Client: My target is a ketosynthase family 3 (KS3) domain-containing protein from Planctomycetota.

Target sequence: MTDIQPDGRGAAAAMEQALGEAGLAPTGTDAEGRPCVHYISAHGTGTKENDSIETRAVKRVFGELAPSIPMSSIKSMMGHLIAAAGAVELITSAMAIKHGMVPPTRNLHHPDPDLDLDYVPNEARPAQVDVALSNNFGFGGQNDTLVISRFED

My starting minibinder, 66 residues long: SPVKYRIYAAFPSPEALREFIRAVERILRDSEEKASPGDDFLNDVIETSRGLLKGLYAALVKMENQ

A model of the two together, with the target as the first chain:
Amino acid sequence: MTDIQPDGRGAAAAMEQALGEAGLAPTGTDAEGRPCVHYISAHGTGTKENDSIETRAVKRVFGELAPSIPMSSIKSMMGHLIAAAGAVELITSAMAIKHGMVPPTRNLHHPDPDLDLDYVPNEARPAQVDVALSNNFGFGGQNDTLVISRFED
Amino acid sequence: SPVKYRIYAAFPSPEALREFIRAVERILRDSEEKASPGDDFLNDVIETSRGLLKGLYAALVKMENQ
């Protein structure tokens, strides 16, 4: 999908493709009974339209598990690093895995009722993250999703 | 031991993934140029970026072989 669809189906397809490559069922659980994805680094532009579309896509992919997966975006703190934003988000996801801390969505003081997932409001949160999903829905309508997992030798 | 990452990518082409890899490589190079031995944050970014690049290169090879 090259266009941002209002119902979120383009973003959902990108996430489903990445999860399929990783061999993960979006509505499945891991050996510890957690959702198979433990953190979502959201594309999160900070506009209601785009954040609502991403929320719908996440709900479409993860179903009933969606509210239990922390999801945040560093773009609300950065503002202007569009060309490198996806790479910074990937590094942030990897650091969340490494350190067991999920970063916050800053400046989230009056949540929109349509944005009803766990956005890690305002403060970082300790969390065990073994699998993260990172969305980058770039200009030009491309939907790029990465699934990042840790492994031990 | 450094954390090892597996990366699975939904990119439209190997060329798009290469462009993304170049962005991570730029962050790594910039961090290496700025870092000093006592800069724990930049050294963390460097180590993390190196681990991610190994995973990204493996994902690129897999995509090119499909």
């Amino acid at each position: 999908m090259t266009d941002i669809q209002p119902d979120g189906r383009g973003a959902a397809a990108a996430m489903e493709q990445a999860l399929g490559e990783a061999g993960l069922a979006p509505t499945g659980t891991d050996a510890e009974g957690r959702p198979c994805v433990h953190y979502i680094s959201a594309h999160g532009t900070g506009t209601k339209e785009n954040d609502s579309i991403e929320t719908r896509a996440v709900k479409r992919v993860f179903g009933e598990l969606a509210p239990s997966i922390p999801m945040s975006s560093i773009k609300s703190m950065m503002g202007h690093l569009i060309a490198a934003a996806g790479a910074v988000e990937l590094i942030t996801s990897a650091m969340a895995i490494k350190h067991g801390m999920v970063p916050p969505t800053r400046n989230l003081h009056h949540p929109d009722p349509d944005l009803d997932l766990d956005y890690v409001p305002n403060e970082a949160r300790p969390a065990q993250v073994d699998v993260a999903l990172s969305n980058n829905f770039g200009f030009g309508g491309q939907n790029d999703t990465l699934v990042i997992s840790r492994f031990e030798d | 031991s450094p954390v090892k990452y597996r990366i699975y990518a939904a990119f439209p082409s190997p060329e798009a993934l290469r462009e993304f890899i170049r962005a991570v490589e730029r962050i790594l190079r910039d961090s290496e140029e700025k870092a000093s031995p006592g800069d724990d944050f930049l050294n963390d970014v460097i180590e993390t970026s190196r681990g991610l690049l190994k995973g990204l290169y493996a994902a690129l090879v897999k995509m090119e072989n499909q």

How does it sit?

Consultant: Every structure and binding effect here is a prediction, with no measurement behind it. The binder's strand pairs with the target's, and backbone hydrogen bonds run from target Thr145 to Phe151. Its two helices cover a nonpolar patch including target Ala87, Leu90, Ile91 and Ala94, while binder Asp44 and Glu47 form salt bridges with target Lys98. This design is the current lead, and a mutant's edits carry forward only if it outranks the lead.

Client: Rate valine in place of Ile27 with histidine in place of Lys62: helps, hurts, or neutral?

Consultant: Neutral, as predicted. The shorter valine keeps target Ile91 but loses Ala87. Either residue at binder position 62 only grazes target Glu21.

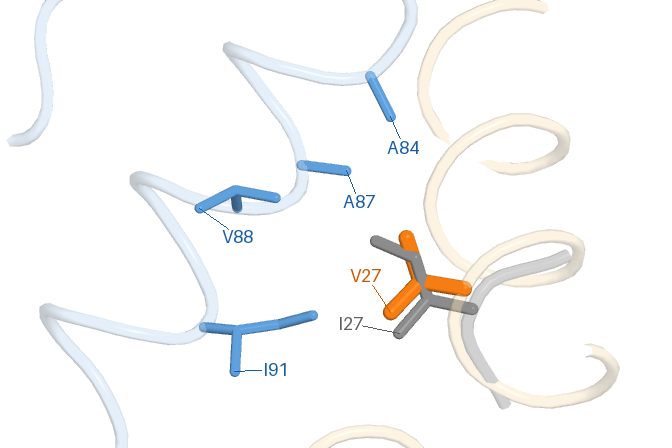
Valine in place of Ile27, with the old side chain gray, the new one orange, and target residues, including Ala87 and Ile91, blue. The close-ups each come from a single predicted structure, whose polar contacts are dashed; the text counts only contacts that most of the models share.

Client: Do tryptophan in place of Phe41, glutamate in place of Asp44 and methionine in place of Leu52 make it stickier?

Consultant: No, it is predicted to be far less sticky. Asp44 normally engages target Lys98 and His99, and Leu52 covers the nonpolar patch. The mutant has no reliable placement, so the cause is uncertain.

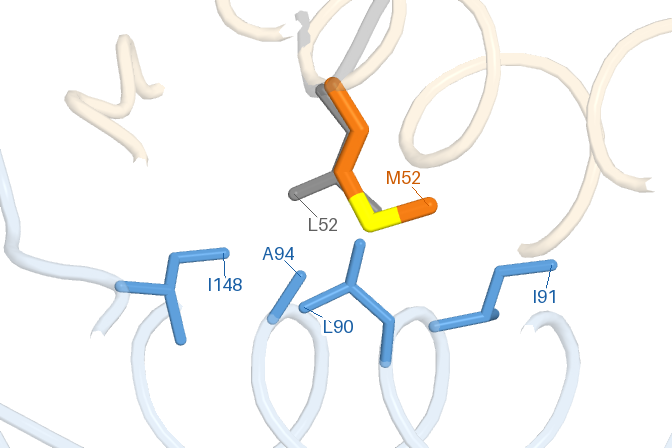
Methionine in place of Leu52, with target Leu90, Ile91 and Ala94.

Client: Is affinity lost with leucine in place of Ile7, tyrosine in place of Glu47 and threonine in place of Leu56?

Consultant: Yes, a large loss is predicted. The original residues meet target Ile148, Lys98 and Leu90, respectively. Losing a charge and some nonpolar surface could matter, but the new arrangement is too uncertain to interpret.

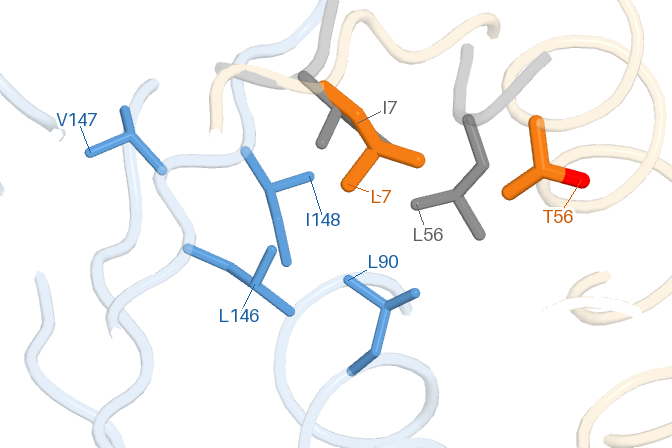
Leucine in place of Ile7 and threonine in place of Leu56, with target Leu90 and Ile148.

Client: How's binding affected by valine in place of Tyr5, glycine in place of Arg6 and alanine in place of Asp44?

Consultant: Very negatively in the prediction, with no trustworthy bound structure. The side chains that hydrogen-bond to target Ala94 and His99 are gone, and glycine may loosen the binder's strand, but no edit can be singled out.

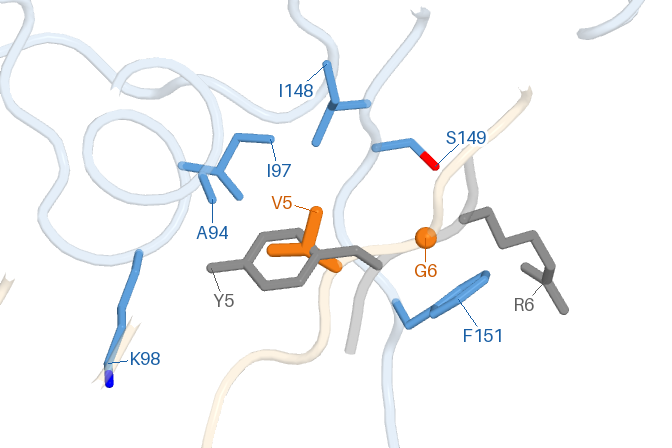
Valine in place of Tyr5 and glycine in place of Arg6, with target Ala94, Ser149 and Phe151.

Client: How do you rate leucine in place of Arg6 with asparagine in place of Leu52?

Consultant: It hurts predicted binding. Leu6 keeps the contacts with target Ser149 and Phe151. Asn52 retains only target Leu90, and its polar amide may be poorly suited to that greasy surface, though either edit could contribute.

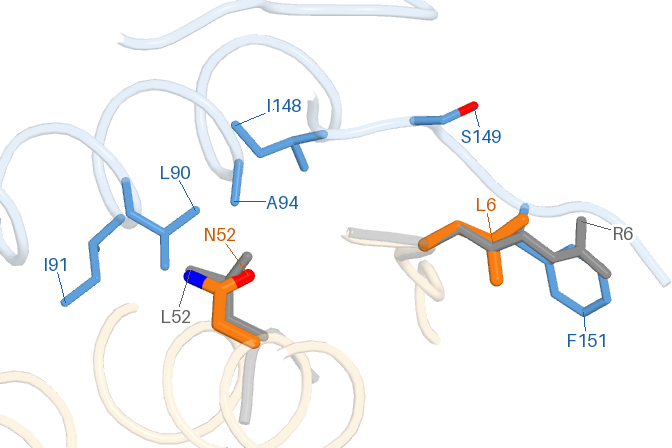
Leucine in place of Arg6 and asparagine in place of Leu52, with target Leu90, Ile91 and Phe151.

Client: Is it stickier with methionine in place of Val3 and alanine in place of Gly55?

Consultant: No, about equally sticky as modelled. Met3 keeps target Lys98 and also reaches Arg150, without evident benefit. Binder position 55 has no consistent target contact either way.

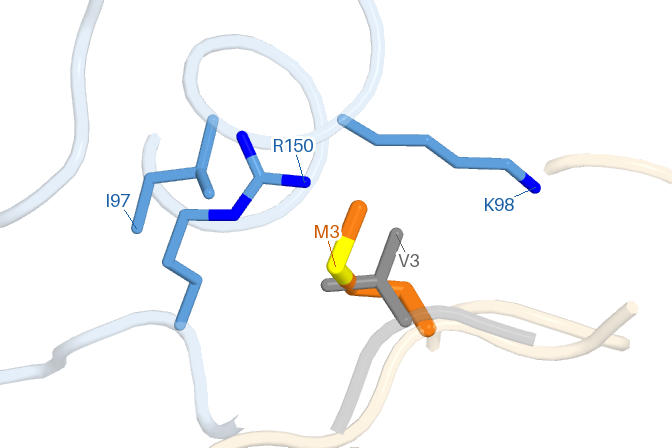
Methionine in place of Val3, with target Lys98 and Arg150.

Client: Do serine in place of Tyr5, glutamine in place of Pro12 and threonine in place of Gln66 cost affinity?

Consultant: Yes, computed affinity falls. Serine gives up tyrosine's hydrogen bond to the target Ala94 backbone and its packing against Ala94, Ile97 and Ile148. That seems the likeliest cause, since Gln12 gains packing on target Gln142 and Thr66 makes no lasting contact.

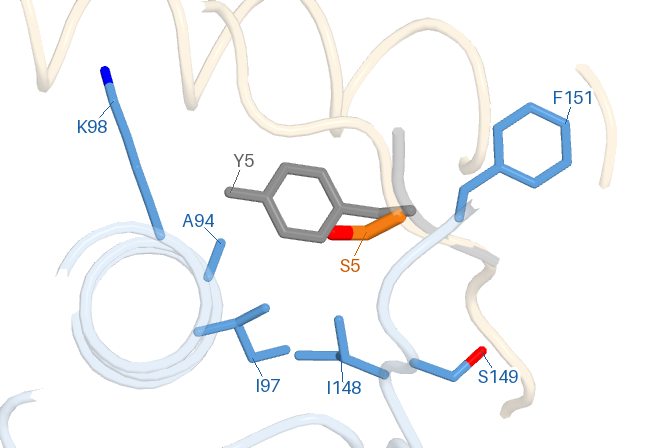
Serine in place of Tyr5, with target Ala94, Ile97 and Ile148.

Client: How's binding affected by methionine in place of Lys4 and threonine in place of Ala23?

Consultant: It isn't, really, in the prediction. Met4 loses the salt bridge to target Asp153 but keeps the backbone bond to Phe151, while Thr23 rests against target Ala84 and Ala87. The bridge may be dispensable, or the effects may cancel.

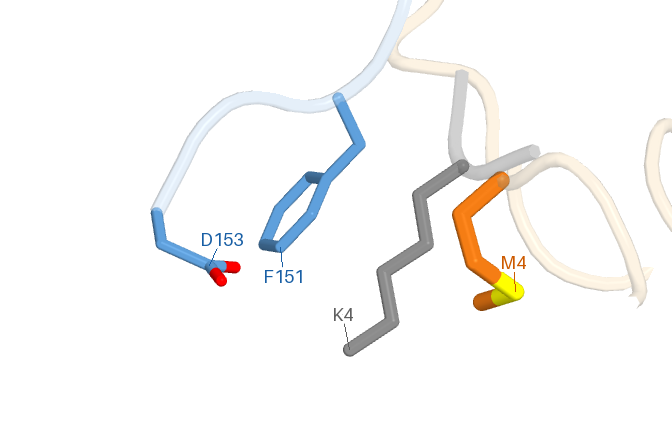
Methionine in place of Lys4, with target Phe151 and Asp153.

Client: Rate methionine in place of Val3 with aspartate in place of Ala23.

Consultant: It helps predicted binding, and both edits enter the current lead. Met3 again adds target Arg150. Asp23 sits against target Ala84, where alanine only brushed Ala87, and binder Lys4 loses its salt bridge. Since Met3 brings no gain in its other pairing, aspartate is the likelier contributor, though the contacts don't explain why.

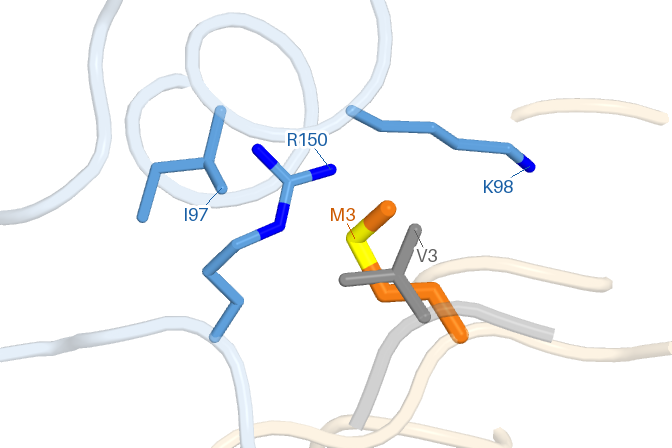
Methionine in place of Val3, with target Ile97, Lys98 and Arg150.

Client: Do phenylalanine in place of Tyr5, leucine in place of Ile7 and isoleucine in place of Val24 make this lead stickier?

Consultant: No, less sticky by prediction, although Leu7 adds target Leu90 and Ile24 adds target Ile91. Phe5 keeps the ring packing but lacks the hydroxyl that bonds to target Ala94. That loss, or the reshaping of the binder's strand, may outweigh the additions.

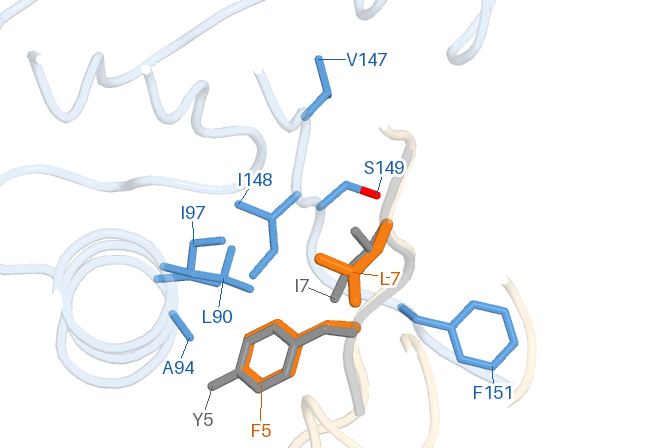
Phenylalanine in place of Tyr5 and leucine in place of Ile7, with target Leu90, Ala94 and Ile148.

Client: Does the mutant with glutamate in place of Arg6 and methionine in place of Ile7 lose affinity?

Consultant: Yes, a loss is expected. Glu6 preserves the backbone bond to target Ser149, and Met7 reaches target Leu90 as well as Ile148. Binder Tyr8 stops packing against target Val147, perhaps reflecting a poorer fit between the strands.

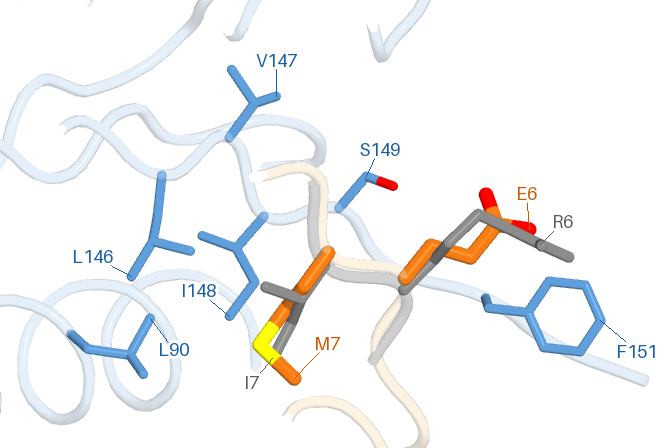
Glutamate in place of Arg6 and methionine in place of Ile7, with target Leu90, Ile148 and Ser149.

Client: How's binding affected by leucine in place of Arg6 and phenylalanine in place of Asp23?

Consultant: Negatively, as computed. Leu6 keeps arginine's contacts, and Phe23 extends beyond target Ala84 to Ala83 and Phe139. These contacts don't account for the decline.

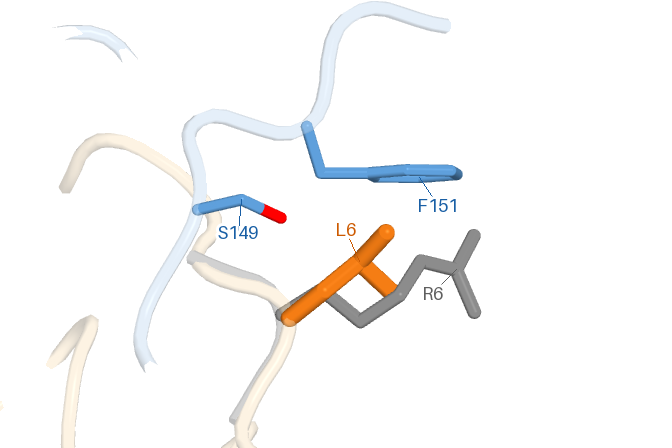
Leucine in place of Arg6, with target Ser149 and Phe151.

Client: Asparagine in place of Thr48 with phenylalanine in place of Leu56: helps, hurts, or neutral?

Consultant: It hurts predicted binding greatly. Asn48 keeps target Met95 but loses Ala94, while Phe56 stays on target Leu90. Farther away, binder Ala10 loses its backbone bond to target Thr145, suggesting that the helix edits together disturb the strand pairing.

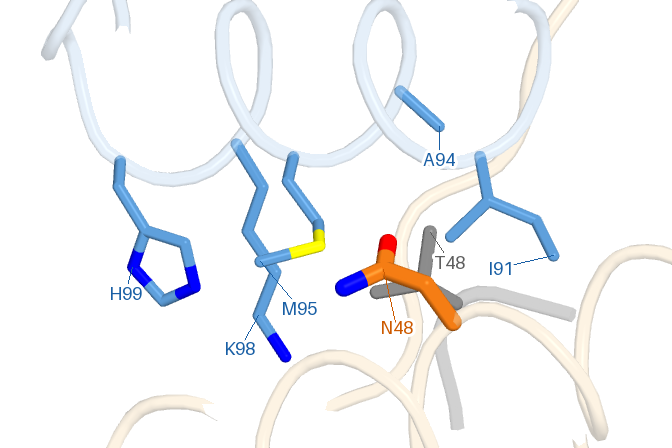
Asparagine in place of Thr48, with target Ala94 and Met95.

Client: Is it stickier with valine in place of Ile27, valine in place of Leu52 and histidine in place of Lys62?

Consultant: Yes, stickier as modelled, and all three join the current lead. Val27 retains only target Ile91, Val52 only target Leu90, and His62 has no stable contact. The edits at 27 and 62 are neutral together on the starting design, which points to Val52. It sheds the same contacts as asparagine there, so being compact yet nonpolar may be what matters.

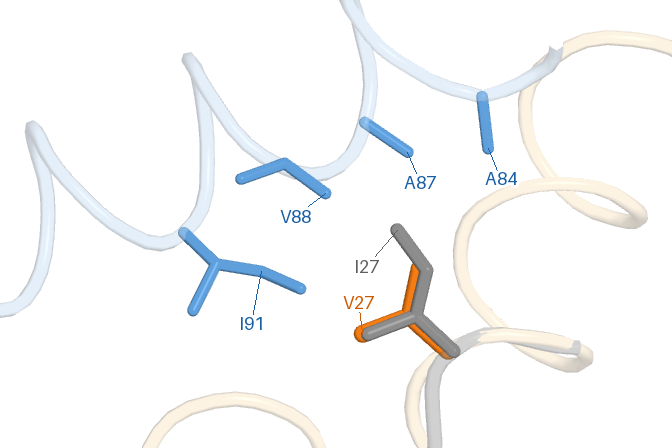
Valine in place of Ile27, with target Ala87, Val88 and Ile91.

Client: Is affinity lost with valine in place of Tyr8, glutamate in place of Ala9 and tyrosine in place of Ser49?

Consultant: Yes, predicted affinity drops. Val8 keeps the backbone bond to target Val147 but loses the packing there, and Glu9 only skims the target. Tyr49 gains a hydrogen bond to the target Ala87 backbone and covers Ile91, but may displace binder Val27, which loses that same partner.

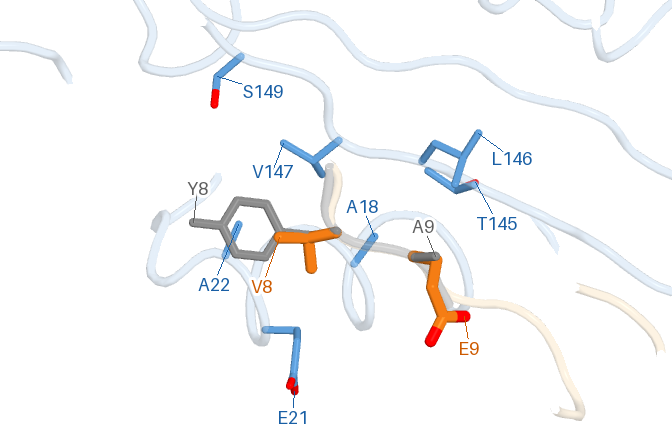
Valine in place of Tyr8 and glutamate in place of Ala9, with target Glu21, Leu146 and Val147.

Client: How does binding respond to tryptophan in place of Ile7 and isoleucine in place of Phe20?

Consultant: Very negatively, by prediction. Phe20 spans target Gly86, Ala87, Leu90 and Leu146, whereas isoleucine reaches only Gly86. Trp7 trades target Leu146 for Leu90. Both the lost coverage and the added bulk on the strand could contribute.

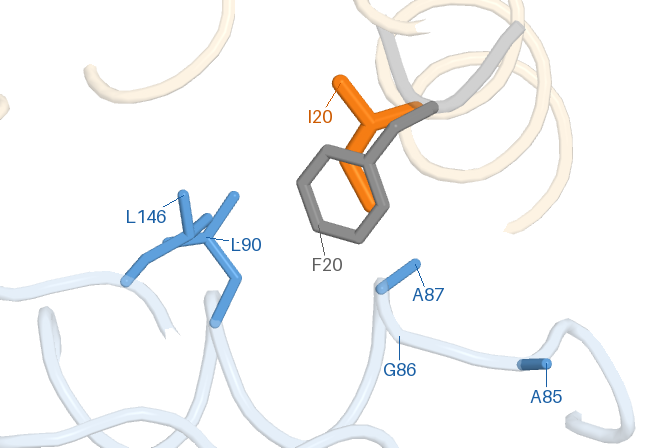
Isoleucine in place of Phe20, with target Gly86, Ala87, Leu90 and Leu146.

Client: Rate phenylalanine in place of Tyr5, glycine in place of Asp44 and arginine in place of Glu47.

Consultant: They hurt modelled binding severely. Both salt bridges to target Lys98 vanish, and Arg47 puts a positive charge beside it, probably causing repulsion. The hydrogen bonds to target Ala94 and His99 also go, so charge may not be the whole explanation.

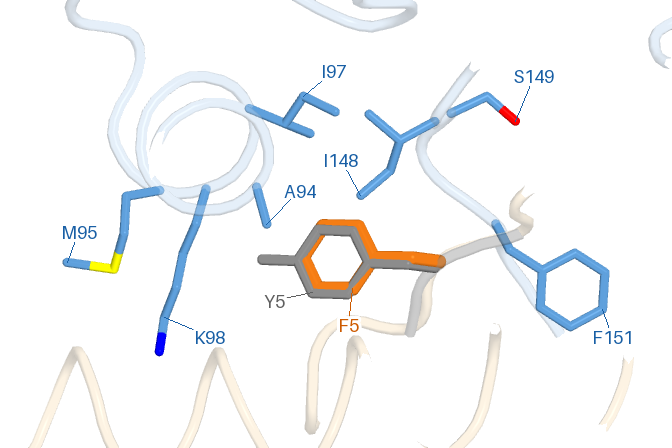
Phenylalanine in place of Tyr5, with target Ala94, Ile97 and Ile148.

Client: Do phenylalanine in place of Lys4, leucine in place of Tyr5 and glutamine in place of Glu47 make it stickier?

Consultant: No, it is expected to be less sticky. Phe4 preserves the contacts with target Phe151, but Leu5 loses target Ala94, and uncharged Gln47 hardly reaches target Lys98. Either loss could be responsible.

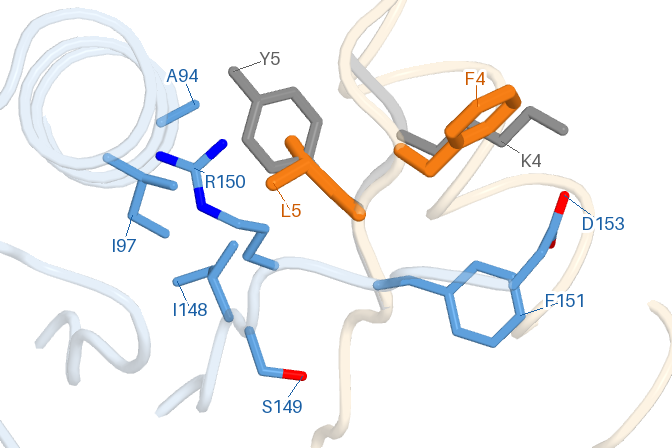
Leucine in place of Tyr5 and phenylalanine in place of Lys4, with target Ala94, Ile97 and Phe151.

Client: Does affinity fall with phenylalanine in place of Arg6 and methionine in place of Glu47?

Consultant: Yes, computed affinity is lower. Phe6 maintains the contacts with target Ser149 and Phe151, while Met47 cannot form the salt bridge to target Lys98. The missing bridge is a plausible cause, though the loss of arginine may also count.

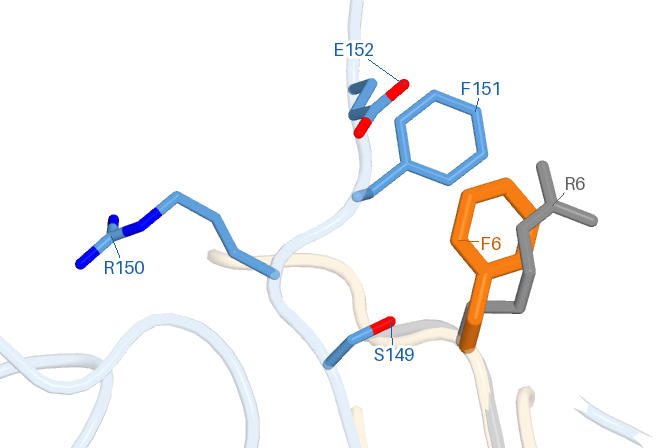
Phenylalanine in place of Arg6, with target Ser149 and Phe151.

Client: Which design comes out best overall?

Consultant: The current lead, with this sequence: SPMKYRIYAAFPSPEALREFIRDVERVLRDSEEKASPGDDFLNDVIETSRGVLKGLYAALVHMENQ

It carries methionine in place of Val3, aspartate in place of Ala23, valine in place of both Ile27 and Leu52, and histidine in place of Lys62. Its predicted binding is far better than the starting design's, and its interface is modelled with confidence.

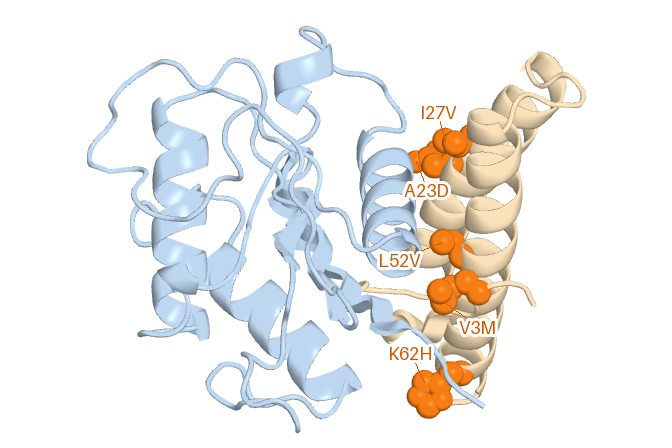
The whole final complex, with the target pale blue, the binder pale orange and the side chains that differ from the start as orange spheres.

Client: What does this target want from a binder?

Consultant: The predictions favor a strand paired along target Thr145 to Phe151. On the binder, that means tyrosine at 5, offering both a ring and a hydroxyl to target Ala94, followed by Arg6, Ile7 and Tyr8. Over the target's nonpolar patch, they favor the binder's broad Phe20 ring with Thr48, compact Val52 and Leu56. They also favor acidic side chains at binder positions 44 and 47 facing target Lys98, and apparently aspartate at 23. Binder positions 3, 4, 27 and 62 look more tolerant.

They weigh against removing or reversing the negative charge near target Lys98, placing a polar amide at binder position 52, shrinking Tyr5 or Phe20, and adding bulk merely to gain contacts. Because the edits come in combinations, each of these preferences remains an inference.